The target is the GAF domain-containing protein from Variovorax.

Target sequence: MNLTTDAAAAPYQDLGEVLRQRGVQEALRCLNAEVPHRYTAVFVLDGDLLRNLYMVDKLGEARPEQLAVVPLGSSFCQFVLRDGLLCTEDSREERLLDGSPYQGMVIAYHGVPLTHGDGRLAGTLCHFDLVRQSLSEAQFERLQQAGRLLSDPVLRAAAQGEGG

Starting nanobody, numbered sequentially along the chain: QVQLVESGGGLAQAGGSLRLSCAASGRTSRIAEMAWFRQPPGKEREFVAAGNWVLGRLYYADSVKGRFTISRDNAKNTVYLQMNSLKPEDTAVYYCAAKRPYPGGSGDEYDYWGQGTQVTVSS

Here is the predicted structure of the unmutated complex.
Amino acid sequence: MNLTTDAAAAPYQDLGEVLRQRGVQEALRCLNAEVPHRYTAVFVLDGDLLRNLYMVDKLGEARPEQLAVVPLGSSFCQFVLRDGLLCTEDSREERLLDGSPYQGMVIAYHGVPLTHGDGRLAGTLCHFDLVRQSLSEAQFERLQQAGRLLSDPVLRAAAQGEGG
Amino acid sequence: QVQLVESGGGLAQAGGSLRLSCAASGRTSRIAEMAWFRQPPGKEREFVAAGNWVLGRLYYADSVKGRFTISRDNAKNTVYLQMNSLKPEDTAVYYCAAKRPYPGGSGDEYDYWGQGTQVTVSS
Repeated sequence: MNLTTDAAAAPYQDLGEVLRQRGVQEALRCLNAEVPHRYTAVFVLDGDLLRNLYMVDKLGEARPEQLAVVPLGSSFCQFVLRDGLLCTEDSREERLLDGSPYQGMVIAYHGVPLTHGDGRLAGTLCHFDLVRQSLSEAQFERLQQAGRLLSDPVLRAAAQGEGG
Repeated sequence: QVQLVESGGGLAQAGGSLRLSCAASGRTSRIAEMAWFRQPPGKEREFVAAGNWVLGRLYYADSVKGRFTISRDNAKNTVYLQMNSLKPEDTAVYYCAAKRPYPGGSGDEYDYWGQGTQVTVSS
């Protein structure tokens, strides 16, 4: 039970149970532990802006100031909201992202939408990193599942001015 | 790589129904949208219907709206086209198509195509 196999079994934790018992931030820490990406984050729409409501950083450093509030039209998130997902191992290889000031700063990005209860798009859940990273099929499916699960708690927190 | 296989084509009478299936296999988790196209005899391939179930968006060509329904099974590996009130002009080879999120283009092109299934509607 003290082998890496037991640590690898942690990706099968019930995120719903973690969410109910310990909240969104801890659910995101569990999710982030399953992938090599340094960051896992939640952004919510506020007009033409995306506000970072939650962030996990494996290194535990302060959130970069430029990620606290991101204009929608220059963000990677706009493509998640347009297409239903955005997946890149290296943003410098993506011409779709050439107009974004975050290209080359955010290198790896894998994102999925968050939705209101009526189906309207409300924000994004993503894994990202400042270096190249890959995400397996199973890990991406896990991220999609997490997006569906976290949408309501995240949006309630945003509406009440909480967030983190 | 994604592979798409259509089935369910055949002969139908005008006013009848057919249900086409498109089974997707391979690296399907990153497919955001799946669609049906058709190529009538002697004509160019034309759009029929598409669905993006992540975003909850369904699209239909005007010529099939109200008669055809696109849907997906719970396993997300098979997309269907239910074709009701068939007309002779629905005669075509029907193709399933899929696109992954566009990493560097316009987002309008489909990356993967099936081999096609013949639908023939007699009067």

Nothing here was measured in the laboratory; the structures and the effects on binding are all computational predictions.

Take the starting nanobody as the parent, the design each variant is compared with. What happens with glutamate in place of Arg27 and tyrosine in place of Gly104? In the first CDR, Arg27 lies against the target's Glu137 and forms a salt bridge with it. Gly104, in the third CDR, only grazes the target's Glu94.

The pair is computed to be unfavorable, and the parent stays. Neither new residue can be placed reliably. A likely reason is charge: glutamate at 27 would repel Glu137 where arginine attracts it. The tyrosine's share is unknown.

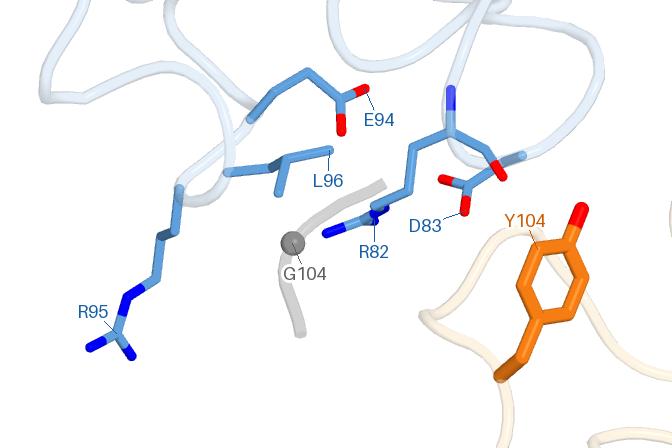
Tyrosine (orange) in place of the binder's Gly104 (gray), laid onto the earlier design's pose, near the target's Arg82, Asp83, Glu94, Arg95 and Leu96 (blue). Each close-up shows one of several predicted models, with close polar atoms joined by dashes; the text counts only contacts that most of the models share.

What if alanine replaces Lys99 and serine replaces Pro103, both in the third CDR? Lys99 has no lasting contact with the target, and Pro103 has only a slight one with Glu94 and Leu96.

This variant is predicted to be harmless: it ranks about level with the parent, which is kept. The new contacts are not modelled with confidence, but the original side chains had little contact to lose, which probably explains the small effect.

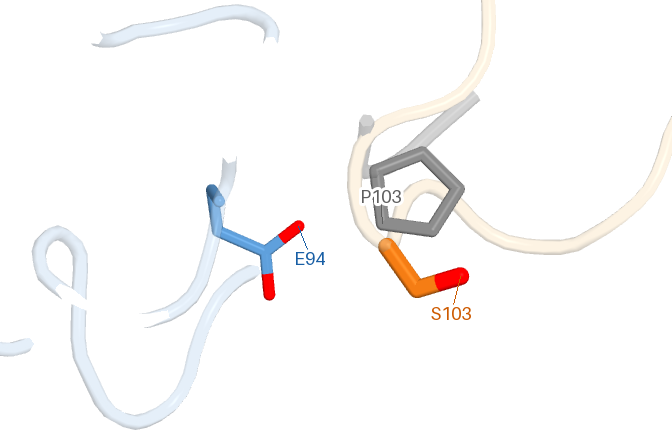
Serine in place of the binder's Pro103, near the target's Glu94.

Now consider three substitutions together: glutamine in place of Arg57, serine in place of Pro101 and glutamate in place of Asp108. Arg57, in the second CDR, lightly meets the target's Leu81, Arg82 and Leu121. Pro101, in the third, rests on Leu85, while Asp108 has no steady contact. Does the set help?

It ranks better and becomes the parent. Ser101 now hydrogen-bonds to Asp83 and to the backbone of Leu85, and Pro103 settles against Glu94 and Leu96. Gln57 and Glu108 hold nothing steadily. Serine's hydroxyl can form hydrogen bonds that proline's side chain cannot, a plausible source of the gain, though the three changes are not separated.

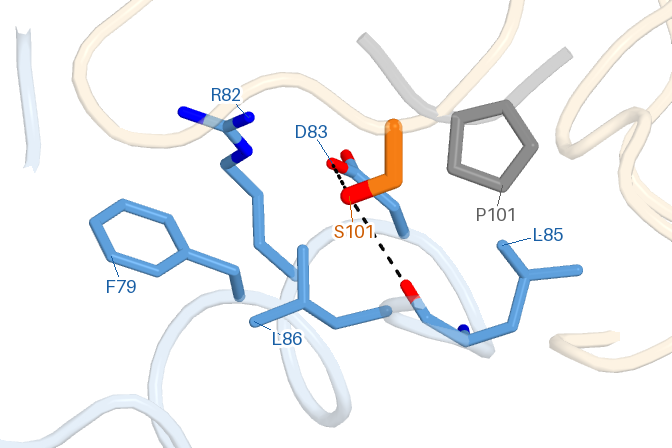
Serine in place of the binder's Pro101, near the target's Phe79, Arg82, Asp83, Leu85 and Leu86.

Can threonine stand in for Ser29 while alanine stands in for Gly104? Ser29, in the first CDR, hydrogen-bonds to the target's Glu137 through both backbone and side chain, and touches Glu141. Gly104 has a faint contact with Leu96.

Predicted affinity decreases, so the parent is unchanged. Threonine keeps a hydroxyl, and the model gives no reliable position for either new residue, so the contacts leave this result unexplained.

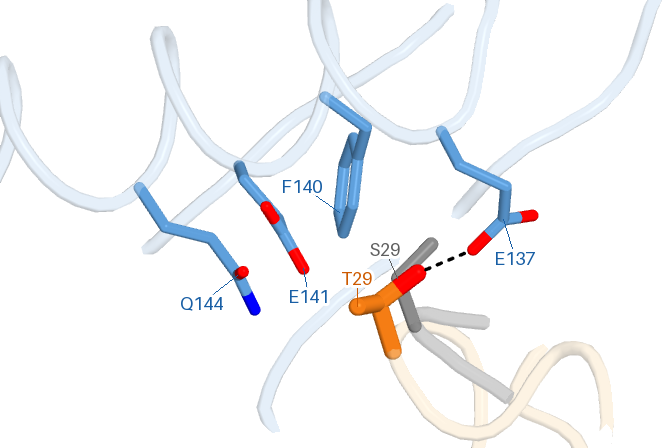
Threonine in place of the binder's Ser29, near the target's Glu137, Phe140, Glu141 and Gln144.

What follows from phenylalanine in place of Tyr102 and aspartate in place of Gly105? Both sit in the third CDR. The backbone of Tyr102 hydrogen-bonds to the target's Arg82, and Gly105 lies loosely by Leu96.

The variant is predicted to be harmful, and the parent is retained. Its contacts are unresolved. Aspartate would bring a negative charge beside a nonpolar leucine, a possible cost, but the effect of losing tyrosine's hydroxyl cannot be separated from it.

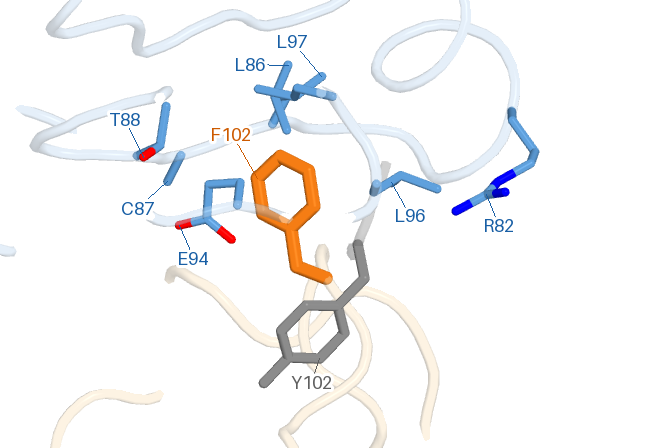
Phenylalanine in place of the binder's Tyr102, near the target's Arg82, Leu86, Cys87, Thr88, Glu94, Leu96 and Leu97.

How does the parent respond to lysine in place of Ala32 and leucine in place of Pro103? Ala32, in the first CDR, brushes the target's Asp83 and Leu85. Pro103 now nestles among Phe79, Leu86, Glu94, Leu96 and Leu97.

This pair ranks worse and is not carried forward. No dependable contacts are modelled for either residue. Leucine is as nonpolar as proline, and lysine might even attract Asp83, so simple chemistry does not settle the cause.

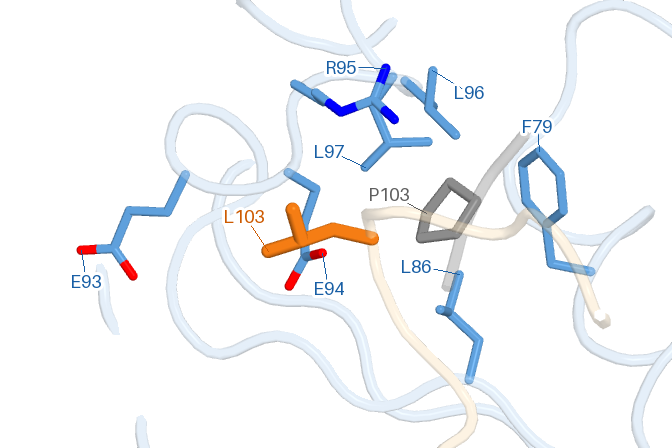
Leucine in place of the binder's Pro103, laid onto the earlier design's pose, near the target's Phe79, Leu86, Glu93, Glu94, Arg95, Leu96 and Leu97.

Suppose leucine replaces Arg30, glycine replaces Ser101 and leucine replaces Gly104. Arg30, in the first CDR, touches the target's Cys87 and Phe140, hydrogen-bonds to the backbone of Leu135 and pairs with Glu137. Ser101 hydrogen-bonds to Asp83 and the backbone of Leu85; Gly104 just reaches Leu96. What is the result?

The set is computed to be strongly unfavorable, and the parent holds. The new contacts are uncertain, but leucine at 30 and glycine at 101 have no side-chain groups to replace those polar bonds, which probably contributes. The individual shares are unknown.

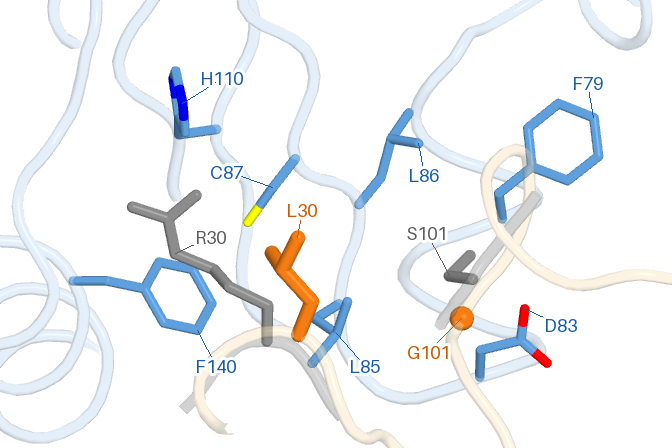
Leucine in place of the binder's Arg30 and glycine in place of Ser101, near the target's Phe79, Asp83, Leu85, Leu86, Cys87, His110 and Phe140.

What do tyrosine in place of Ser29 and isoleucine in place of Val54 do? Ser29 still has its Glu137 hydrogen bonds and its contact with Glu141. Val54, in the second CDR, sits against the target's Gly84 and Pro113.

Predicted affinity increases, and this variant becomes the parent. Tyr29 covers Cys87, Glu137 and Phe140 and hydrogen-bonds to the backbone of Leu135; Ile54 meets Gly84 and Leu85. Ser101 also reaches Leu86, and the backbone of Gly104 bonds to Arg82. There are losses too: Arg27 gives up its salt bridge with Glu137, Arg30 its bond to Leu135, and Pro103 its contact with Leu96. The larger aromatic surface of tyrosine may outweigh them, but isoleucine could share the credit.

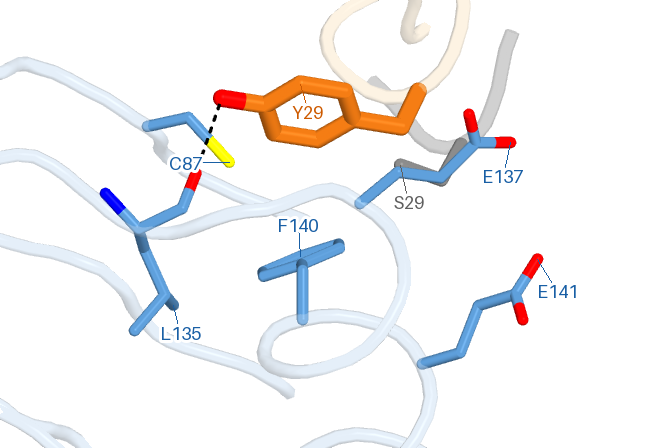
Tyrosine in place of the binder's Ser29, near the target's Cys87, Leu135, Glu137, Phe140 and Glu141.

Is the hydroxyl of Tyr29 needed? One variant puts phenylalanine in place of Tyr29 and, at the same time, proline in place of Ser101. Tyr29 has the contacts just described, and Ser101 bonds to the target's Asp83 and the backbone of Leu85.

The double change ranks far worse, leaving the parent in place. Its contacts cannot be assigned confidently. Each substitution removes a hydroxyl that takes part in hydrogen bonding, a likely reason for the drop, but the pair cannot show which loss matters more.

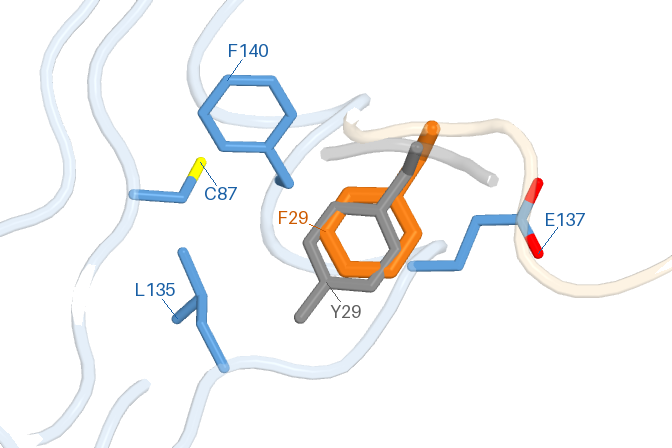
Phenylalanine in place of the binder's Tyr29, near the target's Cys87, Leu135, Glu137 and Phe140.

What about arginine in place of Gln57, together with asparagine in place of Gly105? Gln57 has no steady contact, while the backbone of Gly105 hydrogen-bonds to the target's Arg82.

The variant is predicted to be helpful and becomes the parent. Arg57 hydrogen-bonds to the backbone of Arg82, while Asn105 loses the glycine's bond and only skims Leu97. The new arginine bond is the visible gain, so it may explain the improvement, though asparagine's part is untested.

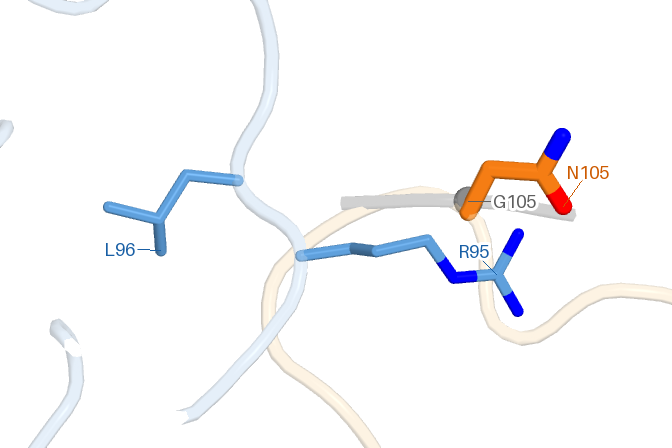
Asparagine in place of the binder's Gly105, near the target's Arg95 and Leu96.

In the second CDR, what happens with aspartate in place of Asn52 and phenylalanine in place of Leu55? Asn52 hydrogen-bonds to the backbone of the target's Asp83, and Leu55 lies against Asp83, Gly84 and Leu121.

The pair is predicted to be very harmful, and the parent remains. The model does not settle the new contacts. Aspartate at 52 would set a negative charge near the target's own Asp83, so repulsion is a reasonable suspicion; phenylalanine may also contribute.

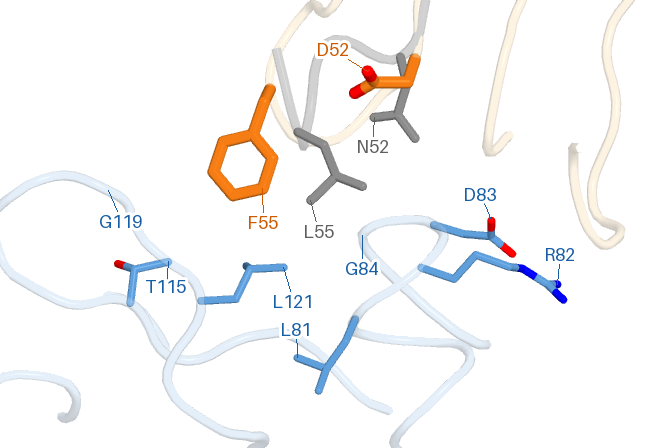
Aspartate in place of the binder's Asn52 and phenylalanine in place of Leu55, laid onto the earlier design's pose, near the target's Leu81, Arg82, Asp83, Gly84, Thr115, Gly119 and Leu121.

Does phenylalanine in place of Leu55 fare differently alongside glutamine in place of Arg30 and lysine in place of Tyr102? Arg30 now touches Cys87 and hydrogen-bonds to its backbone. Leu55 has the same neighbors as before, and the backbone of Tyr102 bonds to Arg82.

The combination ranks worse, so the parent stands. Phe55 adds Leu81 and Arg82 to its neighbors, and Lys102 keeps the backbone bond. Gln30 still touches Cys87 but loses the hydrogen bond, the one visible loss and perhaps part of the cause.

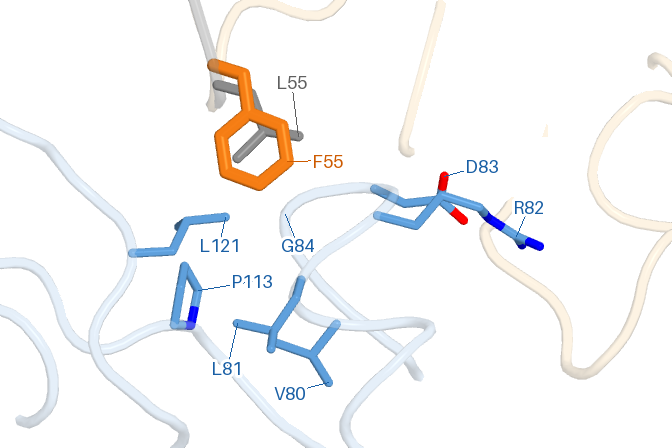
Phenylalanine in place of the binder's Leu55, near the target's Val80, Leu81, Arg82, Asp83, Gly84, Pro113 and Leu121.

What if proline takes the place of Ser101 while phenylalanine takes the place of Tyr102? Ser101 bonds to Asp83 and the backbone of Leu85 and touches Leu86; Tyr102 bonds to Arg82 through its backbone.

The change is computed to be strongly unfavorable, and the parent is kept. Phe102 gains contact with Leu86, Glu94, Leu96 and Leu97, and Pro101 makes a backbone bond to Arg82. However, the serine's side-chain bonds vanish, as do those of Arg57 to the backbone of Arg82 and Arg100 to the backbone of Cys87. Lost polar bonds probably outweigh the added nonpolar contact.

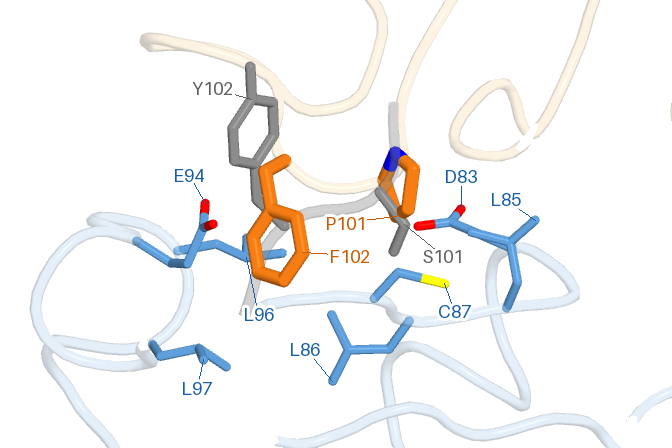
Proline in place of the binder's Ser101 and phenylalanine in place of Tyr102, near the target's Asp83, Leu85, Leu86, Cys87, Glu94, Leu96 and Leu97.

Could serine return in place of Tyr29, with serine also in place of Gly107? Tyr29 covers Cys87, Glu137 and Phe140 and bonds to the backbone of Leu135. Gly107, in the third CDR, has no steady contact.

Predicted affinity decreases sharply, and the parent is unchanged. Ser29 regains its two hydrogen bonds to Glu137, and Tyr102 now touches Leu96, while Ser107 contacts nothing steadily. Serine is too small to replace the tyrosine's aromatic contact, which likely accounts for much of the loss.

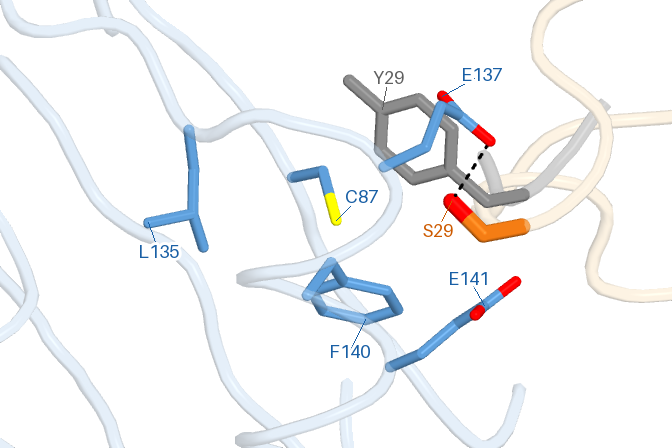
Serine in place of the binder's Tyr29, near the target's Cys87, Leu135, Glu137, Phe140 and Glu141.

Finally, what do asparagine in place of Arg30, lysine in place of Arg100 and threonine in place of Ser101 do together? Arg30 and Arg100 each hydrogen-bond to the backbone of Cys87, and Arg100 also pairs with Glu94. Ser101 keeps its bonds to Asp83 and Leu85.

This set ranks far worse and is set aside. Asn30 touches Cys87 without the bond, Lys100 finds no steady partner, and Thr101 has only loose contacts. Pro103 also loses Phe79. The broad loss of polar bonds fits the result, but no single substitution can be blamed.

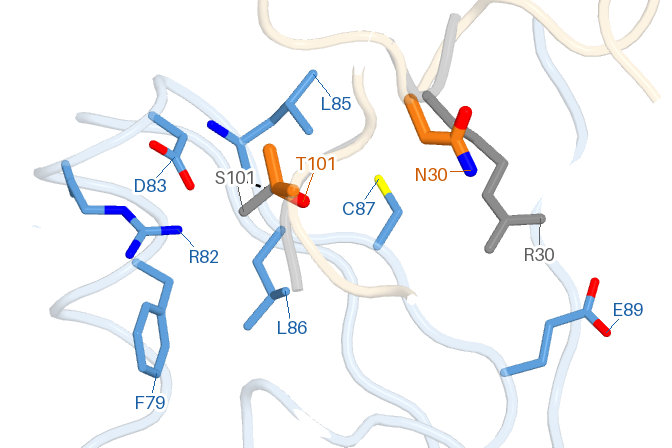
Asparagine in place of the binder's Arg30 and threonine in place of Ser101, near the target's Phe79, Arg82, Asp83, Leu85, Leu86, Cys87 and Glu89.

The best design overall is therefore the parent that gained Arg57 and Asn105. It ranks far better than the starting nanobody, though its modelled interface earns only moderate confidence. Against the start, it carries Tyr29, Ile54, Ser101, Asn105 and Glu108.

Final design: QVQLVESGGGLAQAGGSLRLSCAASGRTYRIAEMAWFRQPPGKEREFVAAGNWILGRLYYADSVKGRFTISRDNAKNTVYLQMNSLKPEDTAVYYCAAKRSYPGNSGEEYDYWGQGTQVTVSS

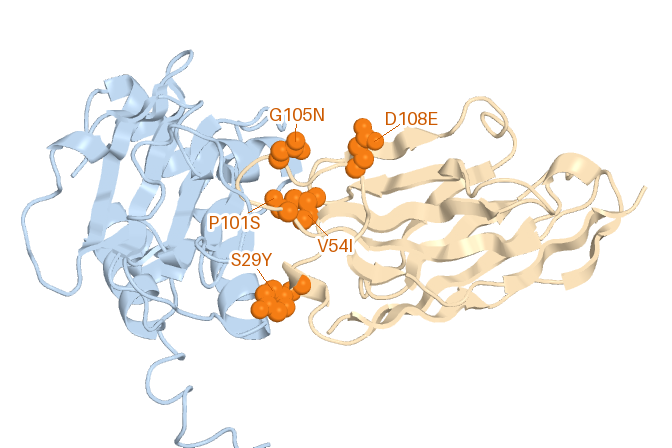
The whole final complex, with the target in pale blue, the binder in pale orange and the side chains that differ from the start as orange spheres.

What do the predictions favor against this target? At binder position 29, they favor a tyrosine, whose ring covers the target's Cys87 and Phe140 and whose hydroxyl can bond to the backbone of Leu135. Serine and phenylalanine both rank far worse there, though each was tested with another change. At 101, a small side chain with a hydroxyl suits Asp83 and Leu85; proline, glycine and threonine all appear in much weaker sets, so the hydroxyl alone may not be enough.

Arginines suit the polar edges: Arg30 and Arg100 at the backbone of Cys87, Arg100 also at the acidic Glu94, and Arg57 at the backbone of Arg82. Arg27 is best left positive, since the target offers Glu137 and, in the final model, Glu89. Asn52 serves the backbone of Asp83, where an added negative charge is a likely risk.

Between these polar contacts, nonpolar side chains fill in: Ile54 and Leu55 around Gly84, and Pro103 by Phe79 and Leu96. A larger phenylalanine at 55 gains contacts without a better rank in the sets tried. Keeping Tyr102 and Gly104 is the cautious choice, because every set that changes either one ranks worse, though neither was tested alone. At 105, asparagine is accepted in a better design, while aspartate appears in a worse one. The broad lesson is to match the target's polar groups first, and not to trade those bonds for extra bulk.